Q: What surface of the target does the binder cover?

A: The target is archease from Methanolobus. The binder covers a helical face where hydrophobic side chains sit among acidic ones, along with neighbouring strands and a loop. Nothing here is measured: the structures and all effects on binding are computed predictions.

Q: These are the sequences.

Target: MSSEMDIDYEYLEHTADVRFRAYGKSLEQAFENAALAMLNVMVETSSVNNSLSVNIELTSFDLDSLLFEWLSEILFVFEVDELVFGRIEVNKITVDEDNEQCSLEATLYGESIDLSVHVFDTEVKAATYNDMRIENSDAGWMIQATVDT

Starting binder: MNEDEILKVTVNGKDFYLKASASAMEVFELAKEIFKDDGYSEGELKEIAKKAFITLRALVWLLRAQ

A model of the two together, with the target as the first chain:
């Protein structure tokens, strides 16, 4: 516990990680906002011209692994295809707990990265399972996720 | 887990030896080299690299949990 300070400076839990919470009235909306939260670590998504789109289809074992693959897929497309996204639309999430199968269909809207236009802040290197939570309540859905930076 | 540790990930019958910290671009560049003679399109190489990258990240997490 820190109280009185007589130092010139200190770093406060400066880690390679960023943690966020994303919310939605639906599970789909929460996944949309989780993607936007991760992207906003790197770039102001409101500055992106949504002139092109990319379709994403994923299947995984459960919601936690689906979220992990969702965020990881976006990072892959960002890095390898050099695309940045300003709008995320998750069209459908299907949960079949009896068969341990969840699926996601989505469309990412954005444009090719242009360093003369886009101002990048912090690099996100990877999605993680650290402190991951996906919860539903009367208020809606909450997703907590941590990404390596 | 040490970010310099090398992990083996197998996709389409060939092995990737990847740092735990390997980026998506690094995995894609390695996929192009590993499969340079297999006749895959760039799109197919991207899908291979994507599988390898996601598998690597899941493996890193699994090993940290131990």
């Amino acid at each position: 516990m820190s109280s009185e300070m007589d130092i010139d400076y200190e770093y406060l839990e400066h880690t390679a990680d960023v943690r966020f919470r994303a919310y939605g009235k639906s599970l789909e909306q929460a996944f949309e906002n989780a993607a936007l939260a991760m992207l906003n670590v790197m770039v102001e998504t409101s500055s992106v011209n949504n002139s092109l789109s990319v379709n994403i289809e994923l299947t995984s074992f459960d919601l936690d692994s689906l979220l992990f693959e969702w965020l990881s897929e976006i990072l892959f497309v960002f890095e390898v295809d050099e695309l940045v996204f300003g709008r995320i639309e998750v069209n459908k999430i299907t949960v079949d707990e009896d068969n341990e199968q969840c699926s996601l269909e989505a469309t990412l809207y954005g444009e090719s990265i242009d360093l003369s236009v886009h101002v990048f802040d912090t690099e996100v290197k990877a999605a993680t399972y650290n402190d991951m939570r996906i919860e539903n309540s009367d208020a809606g859905w909450m997703i907590q996720a941590t990404v390596d930076t | 887990m040490n970010e310099d540790e090398i992990l083996k990930v197998t996709v389409n019958g060939k092995d990737f030896y990847l740092k735990a910290s390997a980026s998506a671009m690094e995995v894609f560049e390695l996929a192009k080299e590993i499969f340079k003679d297999d006749g895959y399109s760039e799109g197919e190489l991207k899908e291979i690299a994507k599988k390898a990258f996601i598998t690597l990240r899941a493996l890193v997490w699994l090993l940290r949990a131990q």

Each round changes one binder residue in the parent, the best design so far. If the starting binder acquires Trp61→Ser, in its second helix, which way would binding move?

A: Sharply upward, the prediction says. Tryptophan rests against the target's loop residue Tyr129, whereas serine hydrogen-bonds to that residue's backbone. A small polar group seems to suit this loop better than a bulky ring. This design becomes the parent.

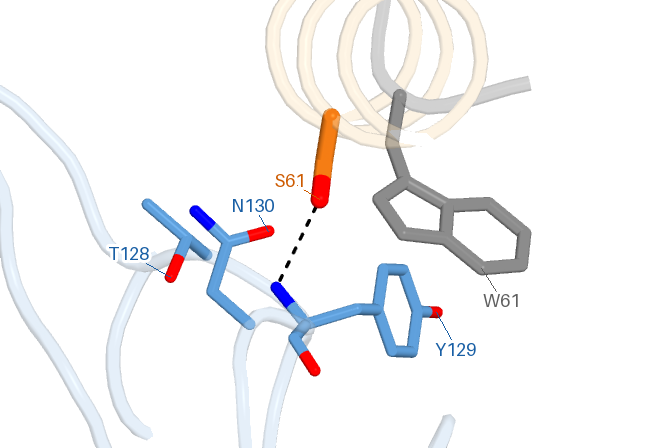
Trp61→Ser beside target Thr128, Tyr129 and Asn130, with the old side chain gray, the new one orange and target residues blue. Dashes in these pictures mark polar contacts in a single prediction; only those that persist from model to model count as bonds in the text.

Q: Any binding benefit from Arg64→Lys, near the end of that helix?

A: No predicted benefit, and no harm. Both side chains are positive and form a salt bridge with the target's Asp148, so they appear interchangeable. The parent keeps arginine.

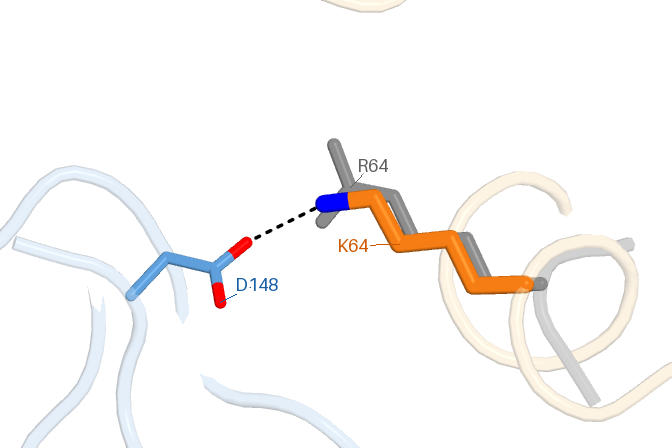
Arg64→Lys with target Asp148.

Q: Is binding preserved, improved or reduced following Ser23→Gly, in a binder loop?

A: Preserved, in the model. Serine only grazes the target's Glu79, and so does glycine, so there is probably little to lose. Serine stays.

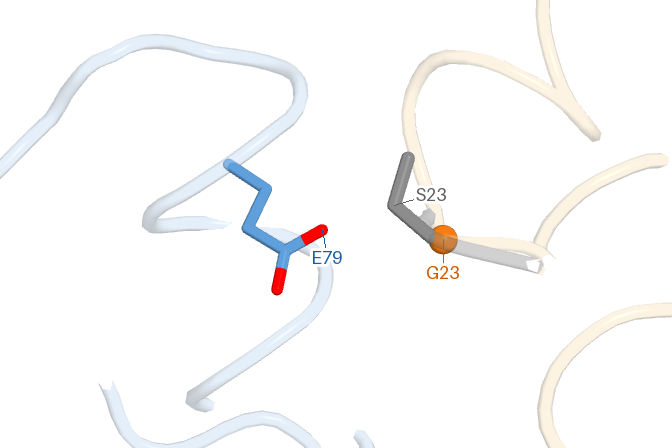
Ser23→Gly with target Glu79.

Q: Is Ala49→Tyr, in the second helix, an upgrade over the parent?

A: No, it's a large predicted downgrade. Alanine sits against the target's Phe76, and with tyrosine the binder has no reliable modelled placement. The ring may simply not fit, though there are no trustworthy new contacts to confirm that. Alanine remains.

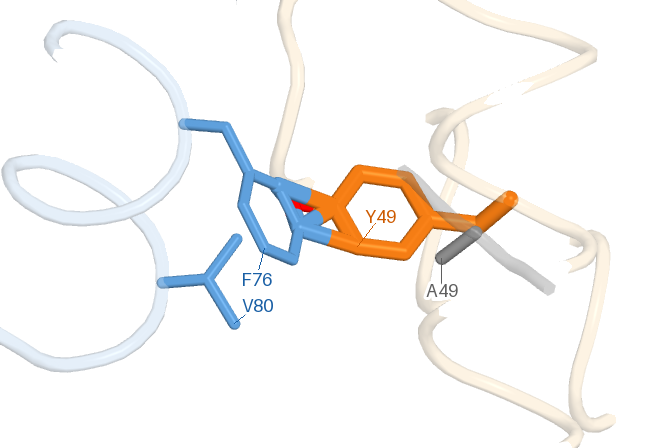
Ala49→Tyr with target Phe76 and Val80.

Q: Suppose the parent acquires Ile54→Thr, further along that helix. Where does binding go?

A: Downward, most likely. Isoleucine nestles against the target's Phe68 and Ser72, while threonine merely brushes those residues and Glu69. Being shorter and more polar, it probably covers this patch poorly. Isoleucine is kept.

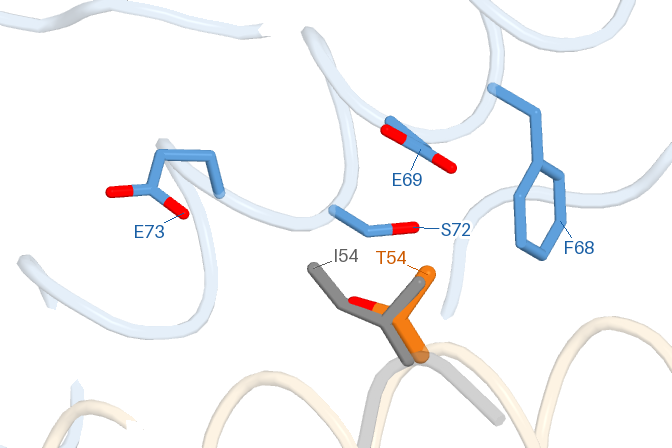
Ile54→Thr with target Phe68, Glu69, Ser72 and Glu73.

Q: Does binding benefit from Ser23→Asp?

A: It is predicted neither to gain nor to suffer. Aspartate puts a negative charge near the target's Glu79, which serine hardly reaches. Elsewhere, binder Arg57 gains a hydrogen bond to the backbone of target Lys125. The effects may cancel, or both may be minor. The parent is unchanged.

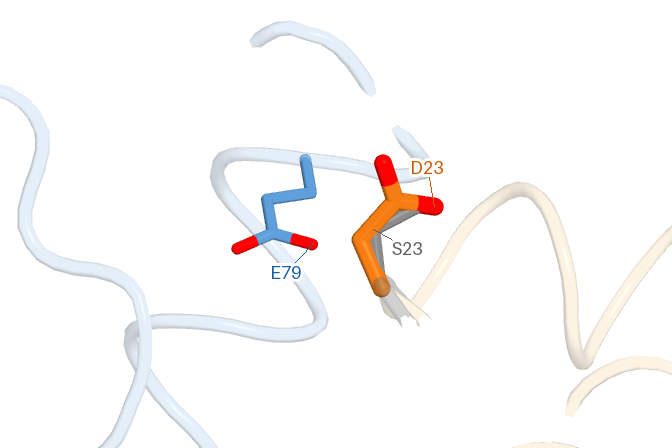
Ser23→Asp with target Glu79.

Q: Does Phe53→Met, in the second helix, preserve, improve or reduce binding?

A: It reduces predicted binding. Both residues lie against the target's Phe76, so the contacts alone don't explain the loss. A flexible chain may match that ring less well than another aromatic ring does. The change is dropped.

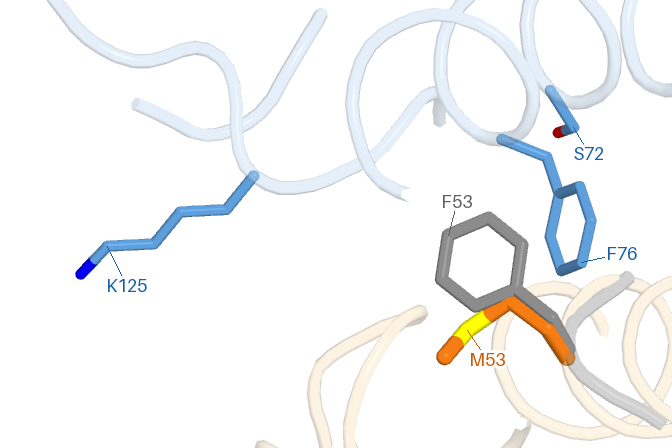
Phe53→Met with target Ser72, Phe76 and Lys125.

Q: Is Lys50→Thr, one turn earlier, an upgrade?

A: No, it's an expected downgrade. Lysine lies along the target's Glu73 and Phe76 and forms a salt bridge with Glu73. Threonine keeps only Phe76, although binder Ile54 picks up target Glu69. Losing the long, positive side chain on this acidic face is the likely cost. Lysine stays.

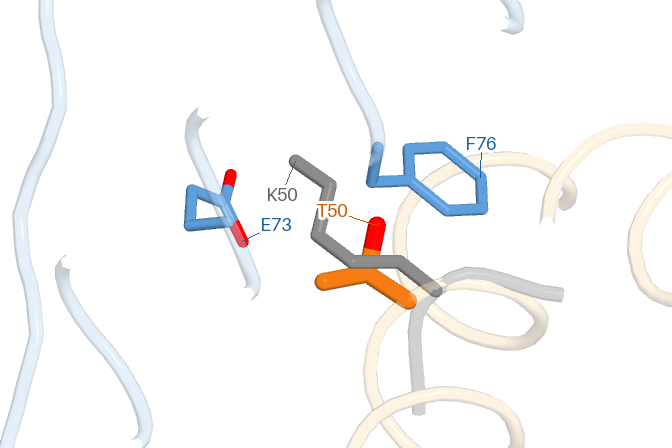
Lys50→Thr with target Glu73 and Phe76.

Q: Which way would binding move with Arg64→Asn?

A: Probably nowhere; the prediction stays flat. The salt bridge to the target's Asp148 disappears, and asparagine finds no lasting partner. That bridge therefore seems to contribute little, perhaps because water competes for it. The parent retains arginine.

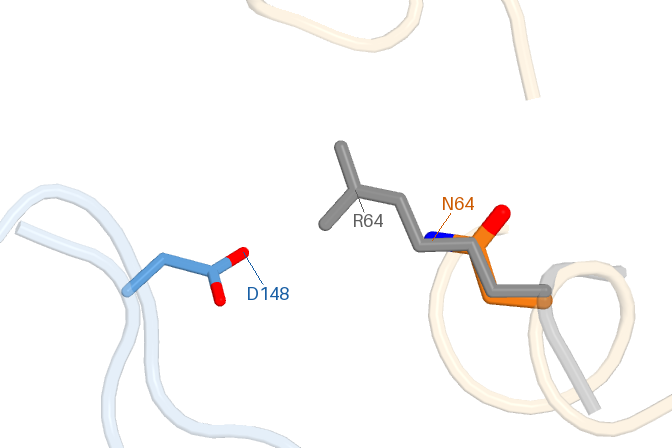
Arg64→Asn with target Asp148.

Q: Any benefit from Ala24→Asn, in the first helix?

A: None; it's a predicted liability. Like alanine, asparagine touches the target's Phe76 and Glu79 and bonds to Glu79 through its backbone, and it adds a further hydrogen bond there. But the interface shifts: binder Lys46 trades target Val80 for Phe76, Phe53 leaves target Phe76, and Ala58 leaves target Phe68, while Arg57 gains a salt bridge with target Asp148. The lost hydrophobic packing plausibly outweighs the polar gains. Alanine is retained.

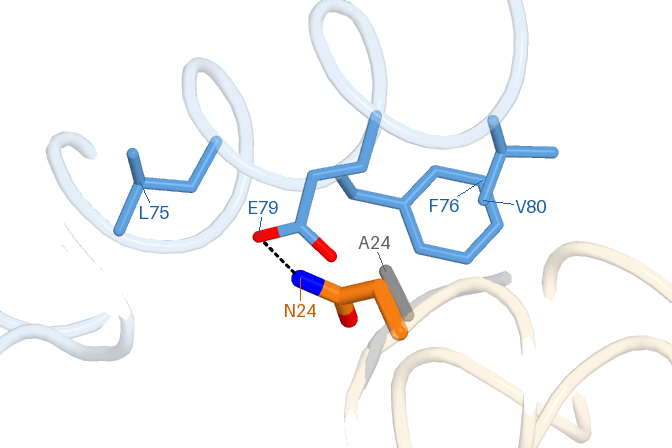
Ala24→Asn with target Leu75, Phe76, Glu79 and Val80.

Q: Is binding preserved, improved or reduced after Lys46→Tyr, in the second helix?

A: Greatly improved, by prediction. Lysine touches the target's Val80 and forms a salt bridge with Asp81. Tyrosine lies against Phe76, Val80 and Asp81, and hydrogen-bonds to Asp81. Binder Ile54 also gains target Glu69 and Glu73, and Arg57 bonds to the backbone of target Lys125. Tyrosine probably suits this spot because its ring covers hydrophobic surface while its hydroxyl can satisfy the acid. This is the new parent.

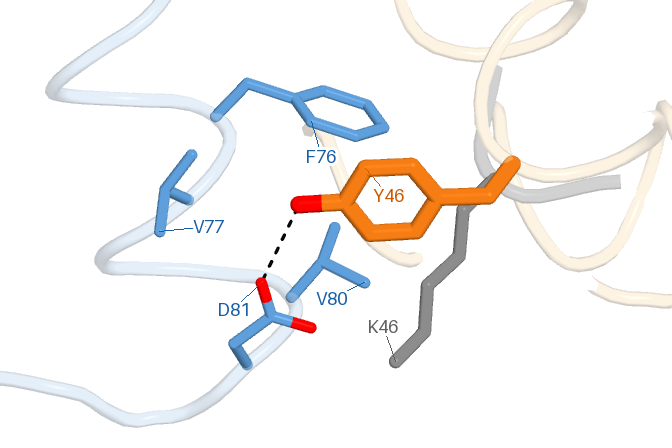
Lys46→Tyr with target Phe76, Val77, Val80 and Asp81.

Q: Is Ala24→Pro an upgrade over that parent?

A: No, the model makes it a steep downgrade. Proline still touches the target's Phe76 and Glu79, but it has no backbone NH, and the hydrogen bond to Glu79 is gone. Binder Arg57 also loses its bond to target Lys125, and Ser61 its packing against target Thr128. The backbone bond probably helps seat the binder, although asparagine shows that keeping it isn't enough. Alanine stays.

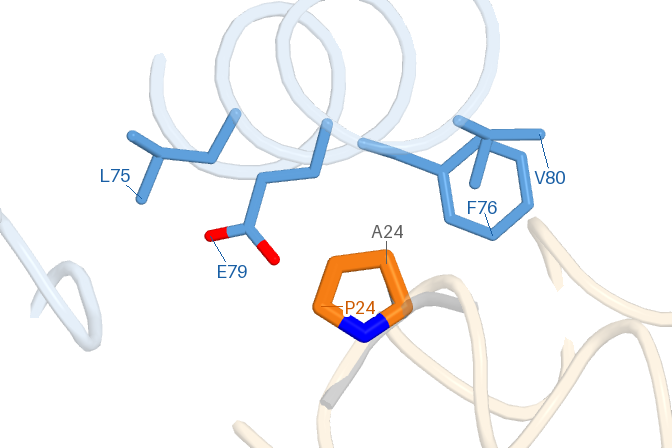
Ala24→Pro with target Leu75, Phe76, Glu79 and Val80.

Q: If the parent acquires Ser61→Leu, which direction does binding take?

A: Far downward, most likely. Serine touches the target's Thr128 and bonds to the backbone of Tyr129. Leucine touches Thr128 and Phe68 but has no hydroxyl to make that bond. Binder Ile54 also loses target Glu69, and Arg57 loses target Phe68. Hydrophobic bulk looks a poor substitute here, and serine is kept.

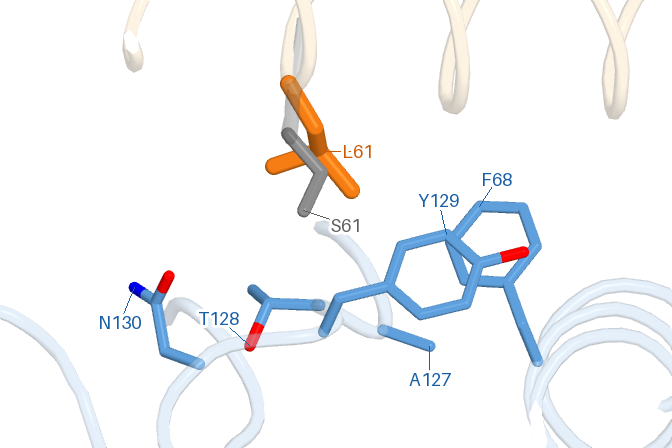
Ser61→Leu with target Phe68, Ala127, Thr128, Tyr129 and Asn130.

Q: Is there a benefit from Met25→Ile, in the first helix?

A: The prediction shows neither benefit nor harm. Methionine rests on the target's Val80, and isoleucine reaches Glu79 as well. Either hydrophobic side chain seems adequate, and the parent keeps methionine.

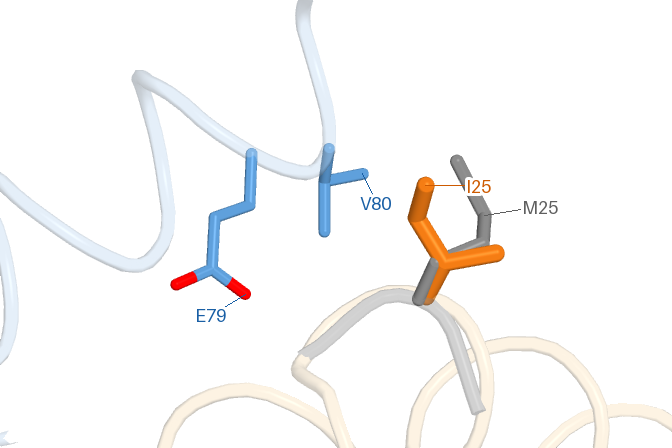
Met25→Ile with target Glu79 and Val80.

Q: Following Phe53→Trp, is binding preserved, improved or reduced?

A: Improved, according to the model. Phenylalanine meets the target's Phe76, while the broader tryptophan spans Ser72, Leu75 and Phe76. Binder Ile54 gives up target Glu69 and Glu73, and Arg57 its bond to target Lys125, but the wider coverage of the helix apparently more than compensates. The change carries forward into the parent.

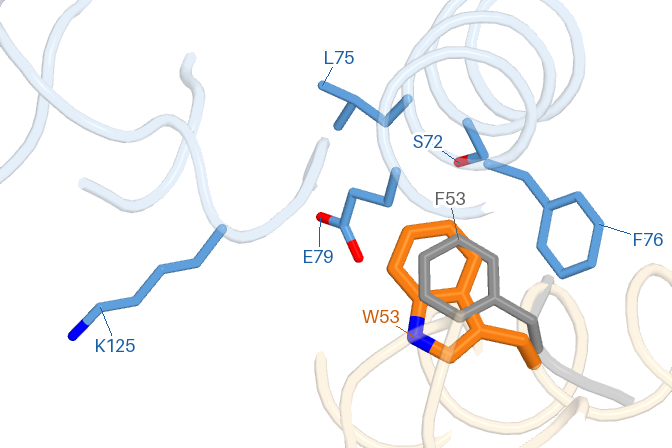
Phe53→Trp with target Ser72, Leu75, Phe76, Glu79 and Lys125.

Q: Is Ser61→Arg an upgrade?

A: No, it's a major downgrade in predicted binding. Arginine leans on the target's Asn130, giving up serine's contact with Thr128 and its bond to the Tyr129 backbone, while binder Arg57 gains target Ala126. Tryptophan, leucine and arginine are all larger and all lack that bond, which suggests the loop wants a short hydrogen-bonding partner. Serine remains.

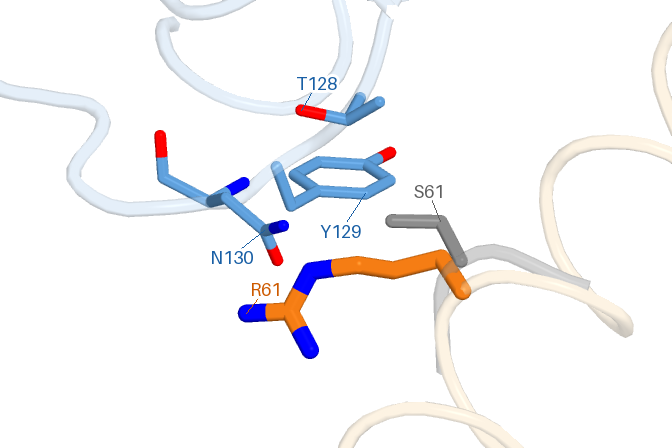
Ser61→Arg with target Thr128, Tyr129 and Asn130.

Q: Where would binding move with Ala49→Asn?

A: Downward, in the prediction. Asparagine touches the target's Phe76 just as alanine does, so the contacts give no clear reason. Taken with the tyrosine result, it suggests a tight space suited to a small nonpolar residue. Alanine is kept.

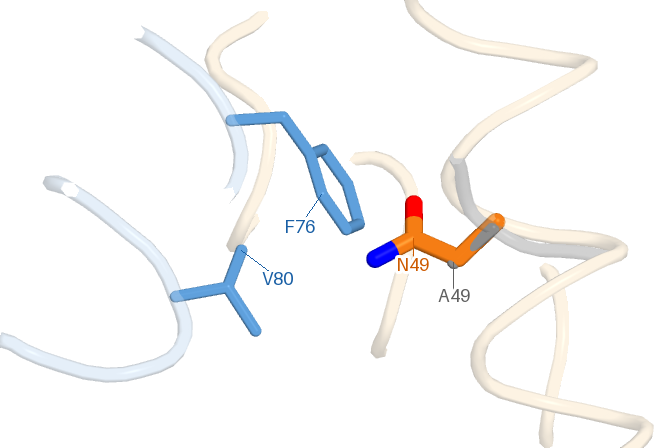
Ala49→Asn with target Phe76 and Val80.

Q: Any binding benefit from Arg57→Trp, in the second helix?

A: None; it's a computed liability. Arginine lies against the target's Phe68, whereas tryptophan contacts Ala126 instead. The rigid ring may be unable to follow arginine's flexible path to Phe68. The parent keeps arginine.

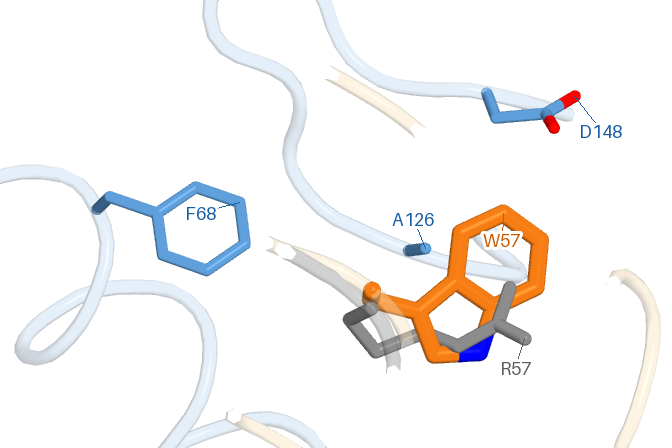
Arg57→Trp with target Phe68, Ala126 and Asp148.

Q: Does Trp53→Ala leave binding preserved, improved or reduced?

A: Reduced, the model predicts. Alanine still touches the target's Phe76 but loses tryptophan's contacts with Ser72 and Leu75, consistent with this position favouring a broad aromatic surface. Tryptophan stays.

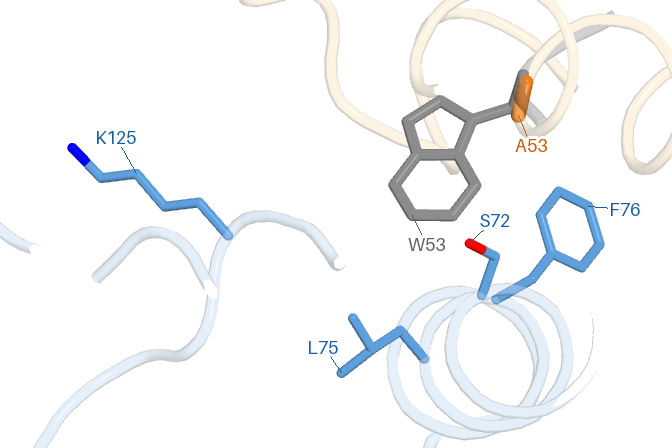
Trp53→Ala with target Ser72, Leu75, Phe76 and Lys125.

Q: Which design comes out best overall?

A: The one carrying Trp61→Ser, Lys46→Tyr and Phe53→Trp. It is predicted to bind far better than the starting binder, with a confidently modelled interface.

Final binder: MNEDEILKVTVNGKDFYLKASASAMEVFELAKEIFKDDGYSEGELYEIAKKAWITLRALVSLLRAQ

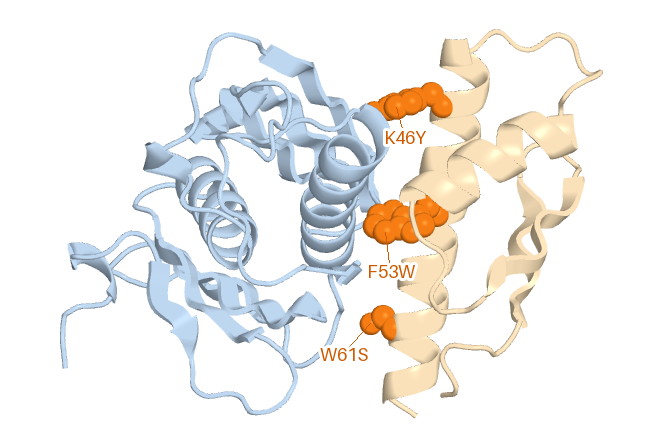
The whole final complex, with the target pale blue, the binder pale orange and side chains that differ from the start as orange spheres.

Q: What does this target want from a binder?

A: The predictions favour close packing around the target's Phe76, with polar partners for the nearby acids. On the binder, that means tyrosine at 46 to cover target Phe76 and Val80 and bond to Asp81, tryptophan at 53 to span target Ser72, Leu75 and Phe76, and lysine at 50 to pair with target Glu73. They favour small alanines at 24 and 49, with the backbone at 24 free to bond to target Glu79.

Further along, they favour isoleucine at binder position 54 and arginine at 57 against the target's Phe68, and a small serine at 61 bonding to the backbone of target Tyr129. Binder positions 23, 25 and 64 tolerate the changes tried.

The predictions argue against large side chains at binder positions 49 and 61, proline at 24, asparagine at 24 or 49, methionine or alanine at 53, threonine at 50 or 54, and tryptophan at 57.